The target was the Archease domain-containing protein.

Target sequence: MKSYKILDHTADIGIEVCGKTKKEALANTVEAMFDLIADSENISVVQEKHLTITGADTADMLINLLREALYLFHADAWLCKRCEILELNDEKVAARVFGEPYAAKKHQLKMEIKAVTYHTLKIERVEKGWRARVIFDV

Starting minibinder sequence: MEEYIEELKKEPDIRASYLAYFGYIYARKKGLKNFNSYDELALKYRFEFLELLGITPEEYEKIVEEEEKRYGEPNPYYRKVAKEFKEYKKRQ

Predicted complex (target, then binder):
């Protein structure tokens, strides 16, 4: 079962992701982005990387977290399986990401994500927790 | 690193989202760490990046307009960058 919902919008791809806490919503969004890129079922936790992200507000921190994680794939061919938010405050997110290098015999790429956009970018409190909405340029 | 810049120069339909993402990466590669999108130094590197691509403030504004049309809504972040880029170039 996927932890996110594809939004019916434009030629680009939008997702809606929920979490019981703000930290969980952020982590789930990173994981969802990578499940769009490659089937998460086929990604193993072999390595761990640490990311420290700053931003002007939570939405800015979310987009910068996604950009840093996306760049691990674009620059280093590294696929994220799981994300854990260690610290979250008004200015900073500290995260651990777990995964492995891309291998053509193991990973079938599903979608090319070219960039994370600011369009409809939102992370907000909802009745049962937190909800993030992100549109990716594909 | 320089590979993505040369590939962007070949892109027939450069989108504001591409410019924002690769502008962020450019600043990171120049050594700026732990910055938000509105930091003065981050914006300076963003403008440097746009200049490397040969994009004028007028061309950038048109790219932003096309992005807003595509999504059917204004984008205050891209508009702020467009305004700041125009001012930055006037001071050159």
């Amino acid at each position: 079962m996927k932890s996110y919902k594809i939004l019916d919008h434009t030629a680009d791809i939008g997702i809606e992701v929920c979490g019981k806490t703000k930290k969980e919503a952020l982590a789930n969004t990173v994981e969802a982005m990578f499940d769009l890129i490659a089937d998460s079922e086929n990604i193993s936790v072999v390595q761990e990387k640490h990311l420290t992200i700053t931003g002007a507000d939570t939405a800015d921190m979310l987009i910068n977290l996604l950009r840093e994680a996306l760049y691990l794939f674009h620059a280093d061919a590294w696929l994220c399986k799981r994300c854990e938010i260690l610290e979250l405050n008004d200015e900073k997110v500290a995260a651990r990401v777990f995964g492995e290098p891309y291998a053509a015999k193991k990973h079938q790429l599903k979608m090319e994500i070219k960039a994370v956009t600011y369009h409809t970018l939102k992370i907000e409190r909802v009745e049962k927790g937190w909800r993030a909405r992100v549109i990716f340029d594909v | 690193m320089e590979e993505y810049i040369e590939e962007l120069k070949k892109e027939p339909d450069i989108r504001a989202s591409y410019l924002a993402y690769f502008g962020y990466i450019y600043a990171r590669k120049k050594g700026l760490k732990n910055f938000n999108s509105y930091d003065e130094l981050a914006l300076k590197y963003r403008f440097e990046f746009l200049e490397l691509l040969g994009i004028t403030p007028e061309e950038y504004e048109k790219i932003v307009e096309e992005e807003e049309k595509r999504y059917g809504e204004p984008n205050p972040y891209y508009r702020k960058v467009a305004k700041e880029f125009k001012e930055y170039k006037k001071r050159q």

All structures, and all judgments of whether a change strengthened, weakened or maintained binding, came from computation rather than measurement.

In the first mutant, R15->P + S17->P was predicted to reduce affinity relative to the starting design, which remained the parent. Binder R15, in a loop, had formed salt bridges with target D12 and D137, and binder S17, in helix 2, had hydrogen-bonded to D137. The prolines kept the packing against target T117 but none of these polar bonds. Removing partners from the acidic patch probably contributed, although the two changes were not separated.

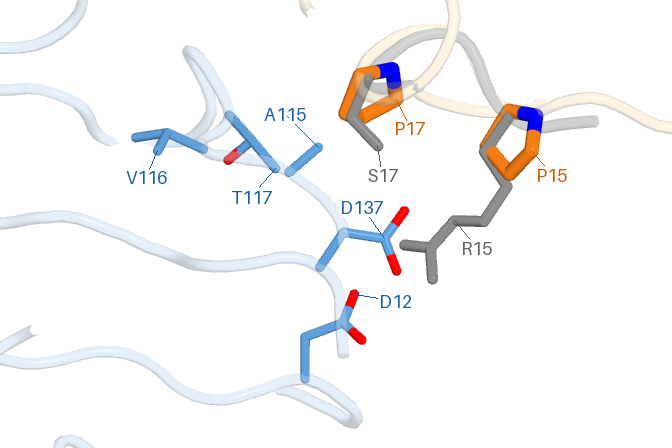
R15->P + S17->P near target D12, T117 and D137, with old side chains in gray, new ones in orange and target residues in blue. Dashes in these pictures mark polar contacts in a single prediction; the text goes by what most predictions agree on, which may be fewer bonds.

The affinity of the R70->K mutant was estimated to be close to that of the parent. The arginine, in binder helix 4, had only grazed target T10 and D12, whereas the lysine formed a salt bridge with D12. The charge was unchanged, and the new ion pair apparently added little. The change was not kept.

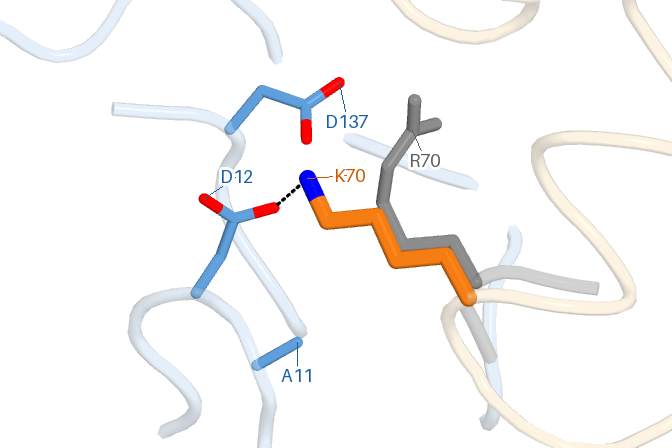
R70->K near target A11, D12 and D137.

With A20->K, predicted binding was severely impaired. The alanine, in binder helix 2, had made marginal contact with target R67, and the mutant could not be placed reliably on the target. A long cationic side chain may have crowded and repelled that arginine, but there were no dependable new contacts to confirm this.

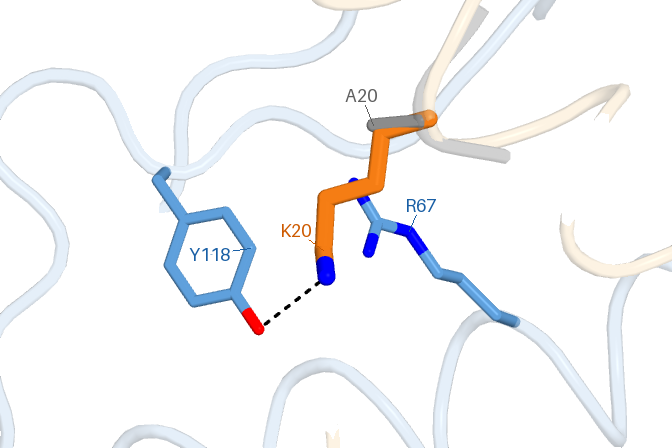
A20->K near target R67 and Y118.

The computed effect of A20->S + N34->I on binding was favorable, and this mutant became the parent. Binder S20 hydrogen-bonded to target R67, suggesting that a small hydroxyl suited a site where lysine had not. In a binder loop, N34 had packed against target T54 and made a backbone hydrogen bond to it, while I34 only brushed it. Elsewhere, binder R70 gained a salt bridge with target D12, and binder N36 lost its packing on target G55. The serine was the likelier source of the gain, but this pair alone could not establish that.

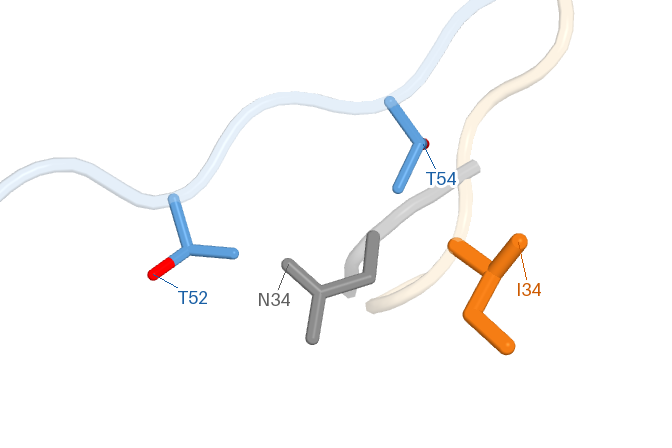
N34->I near target T52 and T54.

Y21->L + Y24->N led to a large predicted loss of affinity. Both tyrosines lay in binder helix 2. Y21 had packed against target R67, L70, H74 and A115, with hydrogen bonds to H74 and the backbone of target Y71. Binder Y24 had covered target N64, R67 and E68 and hydrogen-bonded to E68. The mutant gave no reliable binding mode, plausibly because the smaller side chains could not replace the rings along the target helix.

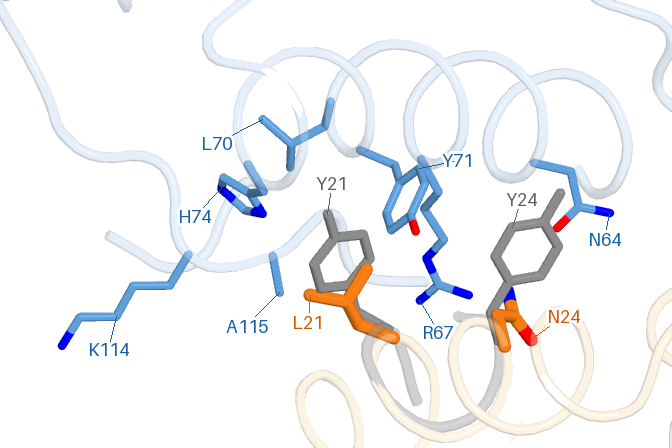
Y21->L + Y24->N near target N64, R67, L70, Y71, H74 and A115.

Y18->Q was modelled as an affinity-enhancing change. In the parent, this tyrosine of binder helix 2 had only packed against target K114. Glutamine retained that contact and added a hydrogen bond to target D137, although the salt bridge from binder R70 to target D12 disappeared. A flexible amide seemed better matched to this charged part of the target sheet. The mutant became the parent, now carrying Y18->Q + A20->S + N34->I.

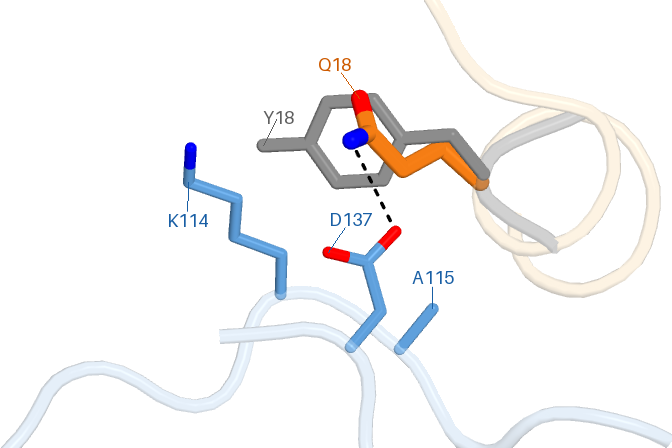
Y18->Q near target K114, A115 and D137.

For Y4->L + Y21->L, estimated affinity was far below that of the parent. Y4, in binder helix 1, had only skimmed target Y71, and L4 made no stable contact. Binder L21 still packed against target R67 and A115 but lost the tyrosine's contacts with target L70, Y71 and H74, hydrogen bonds included. The bond from binder Q18 to target D137 also broke. These losses pointed to position 21 as the main cause, though a contribution from position 4 could not be excluded.

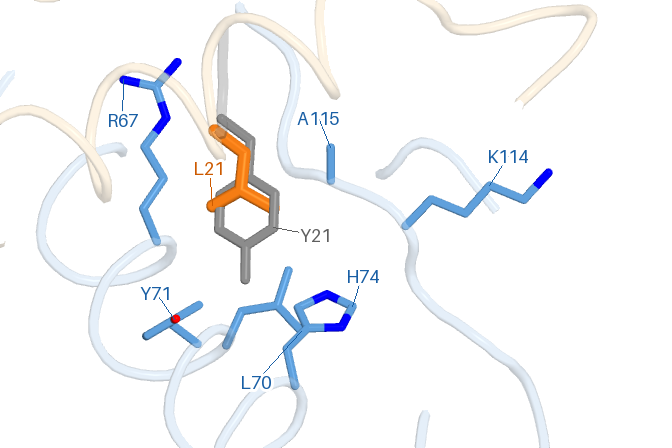
Y21->L near target R67, L70, Y71, H74 and A115.

Modelled binding was impaired by Y24->V. The short, branched valine scarcely reached target N64 and R67 and lost both the packing and the hydrogen bond to target E68. Hydrogen bonds from binder Q18 to target D137, the binder S37 backbone to target D60 and binder N75 to target H119 were also lost, and new ones from binder Y4 and Y38 evidently did not compensate. This single change showed that Y24 mattered in its own right, probably through its reach and polar tip.

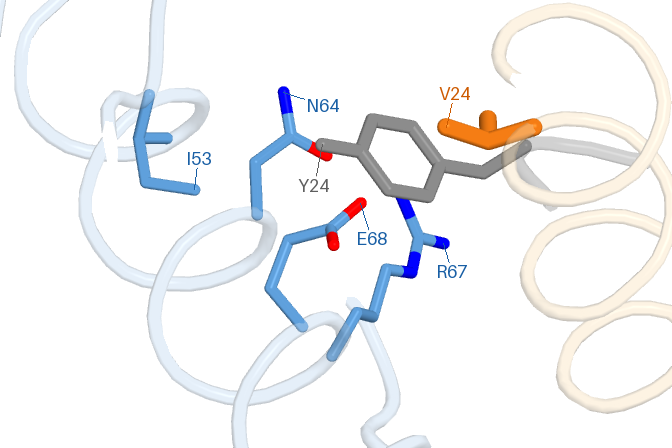
Y24->V near target I53, N64, R67 and E68.

The reversion I34->N gave predicted parity with the parent, which kept I34. Either residue in this binder loop made only glancing contact with target T54, and the asparagine did not recover its original hydrogen bond. The indifference of this position supported A20->S as the source of the earlier paired gain.

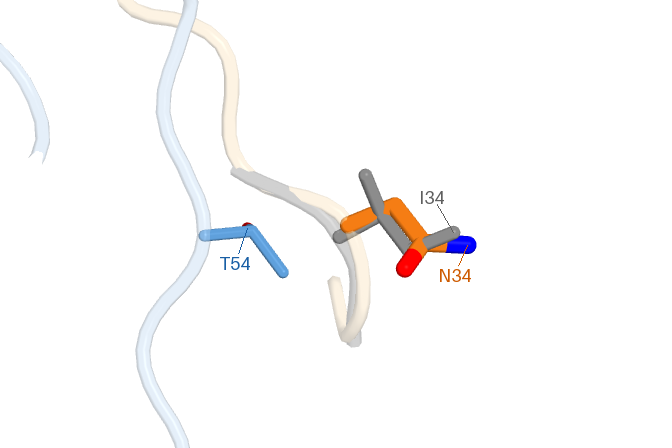
I34->N near target T54.

The effect of Y24->F + Y38->Q on predicted binding was detrimental. Binder F24 preserved the packing against target N64, R67 and E68 but had no hydroxyl to offer E68. Binder Y38, in a loop, had rested on target A56, whereas Q38 found no lasting partner. Either the missing hydrogen bond or the missing loop contact could have accounted for the decline.

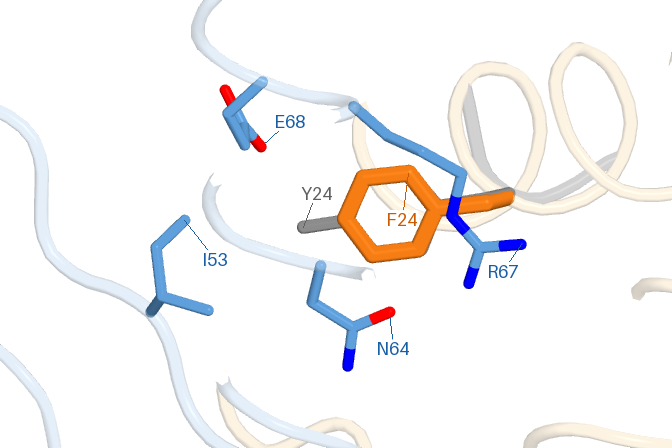
Y24->F near target I53, N64, R67 and E68.

Y24->L + E67->M was strongly affinity-reducing in the modelled complex. Binder L24 packed only against target R67, giving up N64 and E68. In binder helix 4, E67 had packed against and hydrogen-bonded to target H119, despite lying near the similarly charged target D12. Methionine removed that possible repulsion but made no persistent contact, and the hydrogen bonds from binder N75 to H119 and binder Q18 to target D137 also disappeared. Any electrostatic relief seemed outweighed by the losses across both regions.

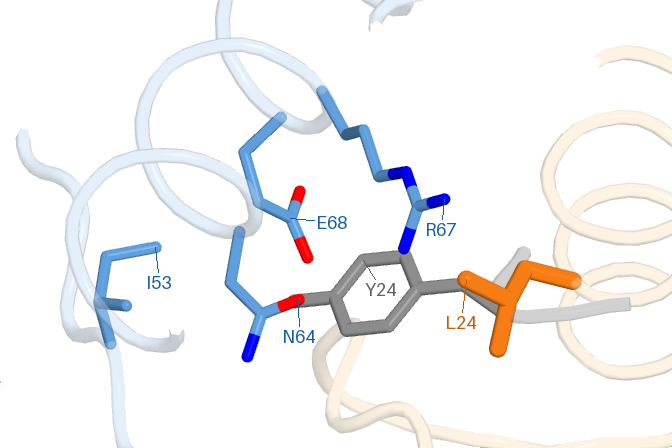
Y24->L near target I53, N64, R67 and E68.

The affinity of the F35->L + Y78->F mutant was estimated to be lower than that of the parent. In the binder loop, L35 kept the backbone hydrogen bond to target T54 but not the one to target G55. In binder helix 5, Y78 had packed against target Y118 and hydrogen-bonded to its backbone, while F78 hardly touched it, suggesting that the hydroxyl had held the ring in place. Binder E67 also lost its hold on target H119, and binder Q18 its bond to target D137. The cost could not be assigned to either change alone.

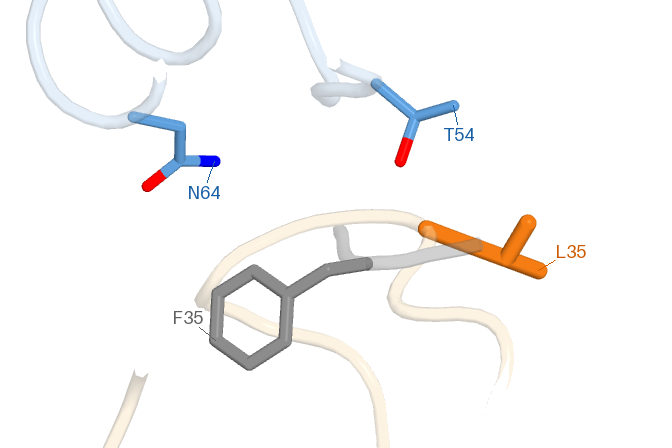
F35->L near target T54 and N64.

With Y24->R + Y71->F, binding was predicted to be greatly impaired. Binder R24 formed a salt bridge with target E68 and packed against target N64, but it placed a positive charge beside target R67. In binder helix 4, F71 stayed against target H119 and I135 while losing the tyrosine's packing on target H9 and D12 and its hydrogen bond to D12. Binder Q18 again lost its bond to target D137. Repulsion and these lost contacts plausibly outweighed the salt bridge and new hydrogen bonds from binder S37.

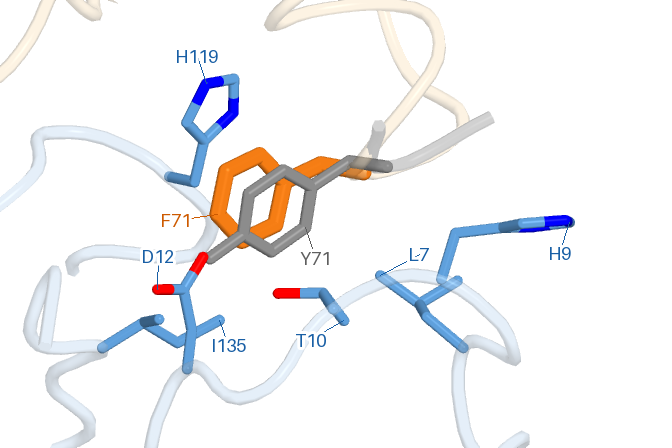
Binder Y71->F near target H9, D12, H119 and I135.

The computed effect of P76->K was neutral, and the change was not carried forward. Neither proline nor lysine at this position in binder helix 5 made sustained contact with the target, which probably explained why such different side chains were tolerated.

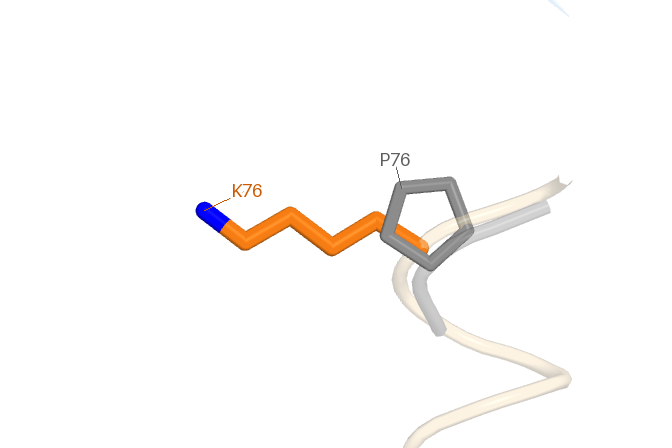
P76->K, with no target residue close enough to be drawn.

Y24->E + R28->A produced a predicted loss of affinity. Both positions in binder helix 2 had engaged target E68, Y24 through a hydrogen bond and R28 through a salt bridge. E24 packed only against target R67, and A28 scarcely reached E68. The hydrogen bonds from binder S20 to R67 and binder Q18 to target D137 were lost too. Stripping E68 of these partners while adding a nearby negative charge was a likely cause.

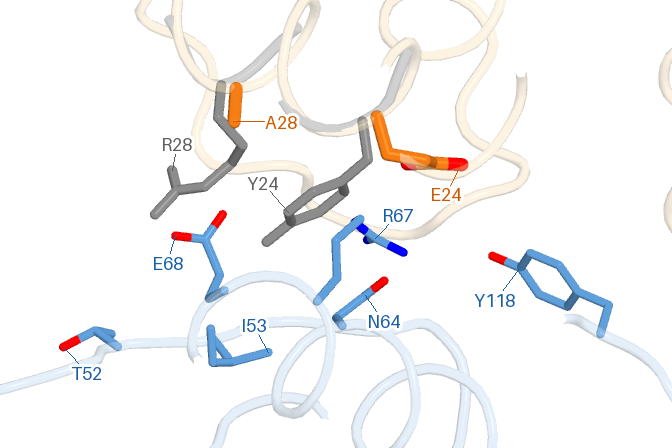
Y24->E + R28->A near target N64, R67 and E68.

Y24->E + F35->L was predicted to reduce affinity sharply. Binder E24 made only faint contact with target N64 and R67, whereas binder L35 this time preserved the backbone hydrogen bonds to target T54 and G55. Bonds from binder Q18 to target D137 and binder Y78 to the backbone of target Y118 were lost. The contacts implicated position 24 most directly, although leucine might also have altered the binder's internal packing.

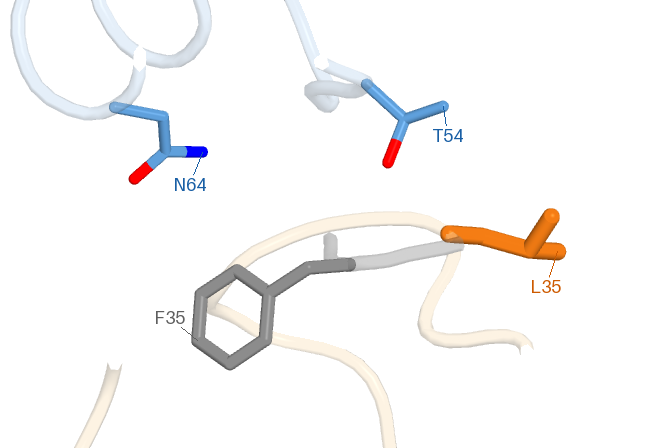
F35->L near target T54 and N64.

Predicted binding was impaired by I25->V, and the parent was retained. Both residues packed against target Y71 from binder helix 2, so the contacts did not explain the result. Valine, shorter by one carbon, may simply have fitted the ring less closely.

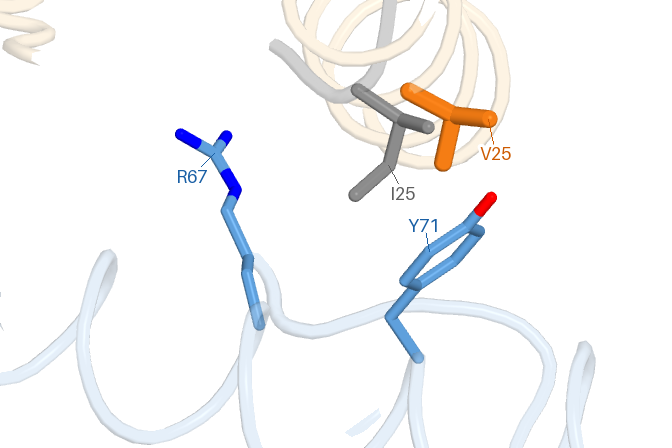
I25->V near target R67 and Y71.

The best design overall carried Y18->Q + A20->S + N34->I. It had a confidently modelled interface and was predicted to bind far better than the starting design.

Final sequence: MEEYIEELKKEPDIRASQLSYFGYIYARKKGLKIFNSYDELALKYRFEFLELLGITPEEYEKIVEEEEKRYGEPNPYYRKVAKEFKEYKKRQ

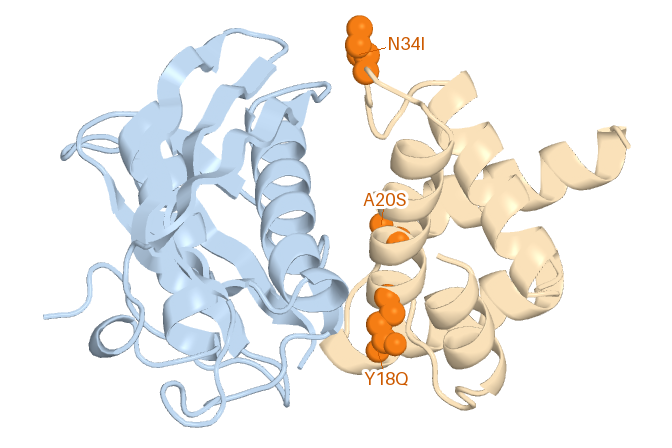
The final complex, with the target in pale blue, the binder in pale orange and the side chains of Y18->Q + A20->S + N34->I as orange spheres.

Taken together, the predictions favored an interface built on binder helix 2. Tyrosine was preferred at position 21, against target R67, L70, Y71, H74 and A115, and at position 24, across target N64, R67 and E68. Each supplied both broad packing and hydrogen bonding, and every mutant that replaced either fared worse, although most carried a second change. Isoleucine was preferred to valine at binder position 25, and binder R28 supplied a countercharge to target E68. The gains accompanied uncharged polar side chains that hydrogen-bonded to charged target residues: glutamine at binder position 18 for D137 and, most likely, a small serine at position 20 for R67.

On the weaker evidence of paired changes, the predictions also favored keeping binder R15, S17 and Y71 at the acidic patch of target D12 and D137, binder E67 and Y78 at target H119 and Y118, and binder F35 and Y38 along target T54 to A56. Binder positions 34, 70 and 76 tolerated the substitutions tried. The models disfavored shrinking the interface tyrosines or removing their hydroxyls, replacing the partners of the acidic patch with proline, and placing lysine or arginine beside target R67.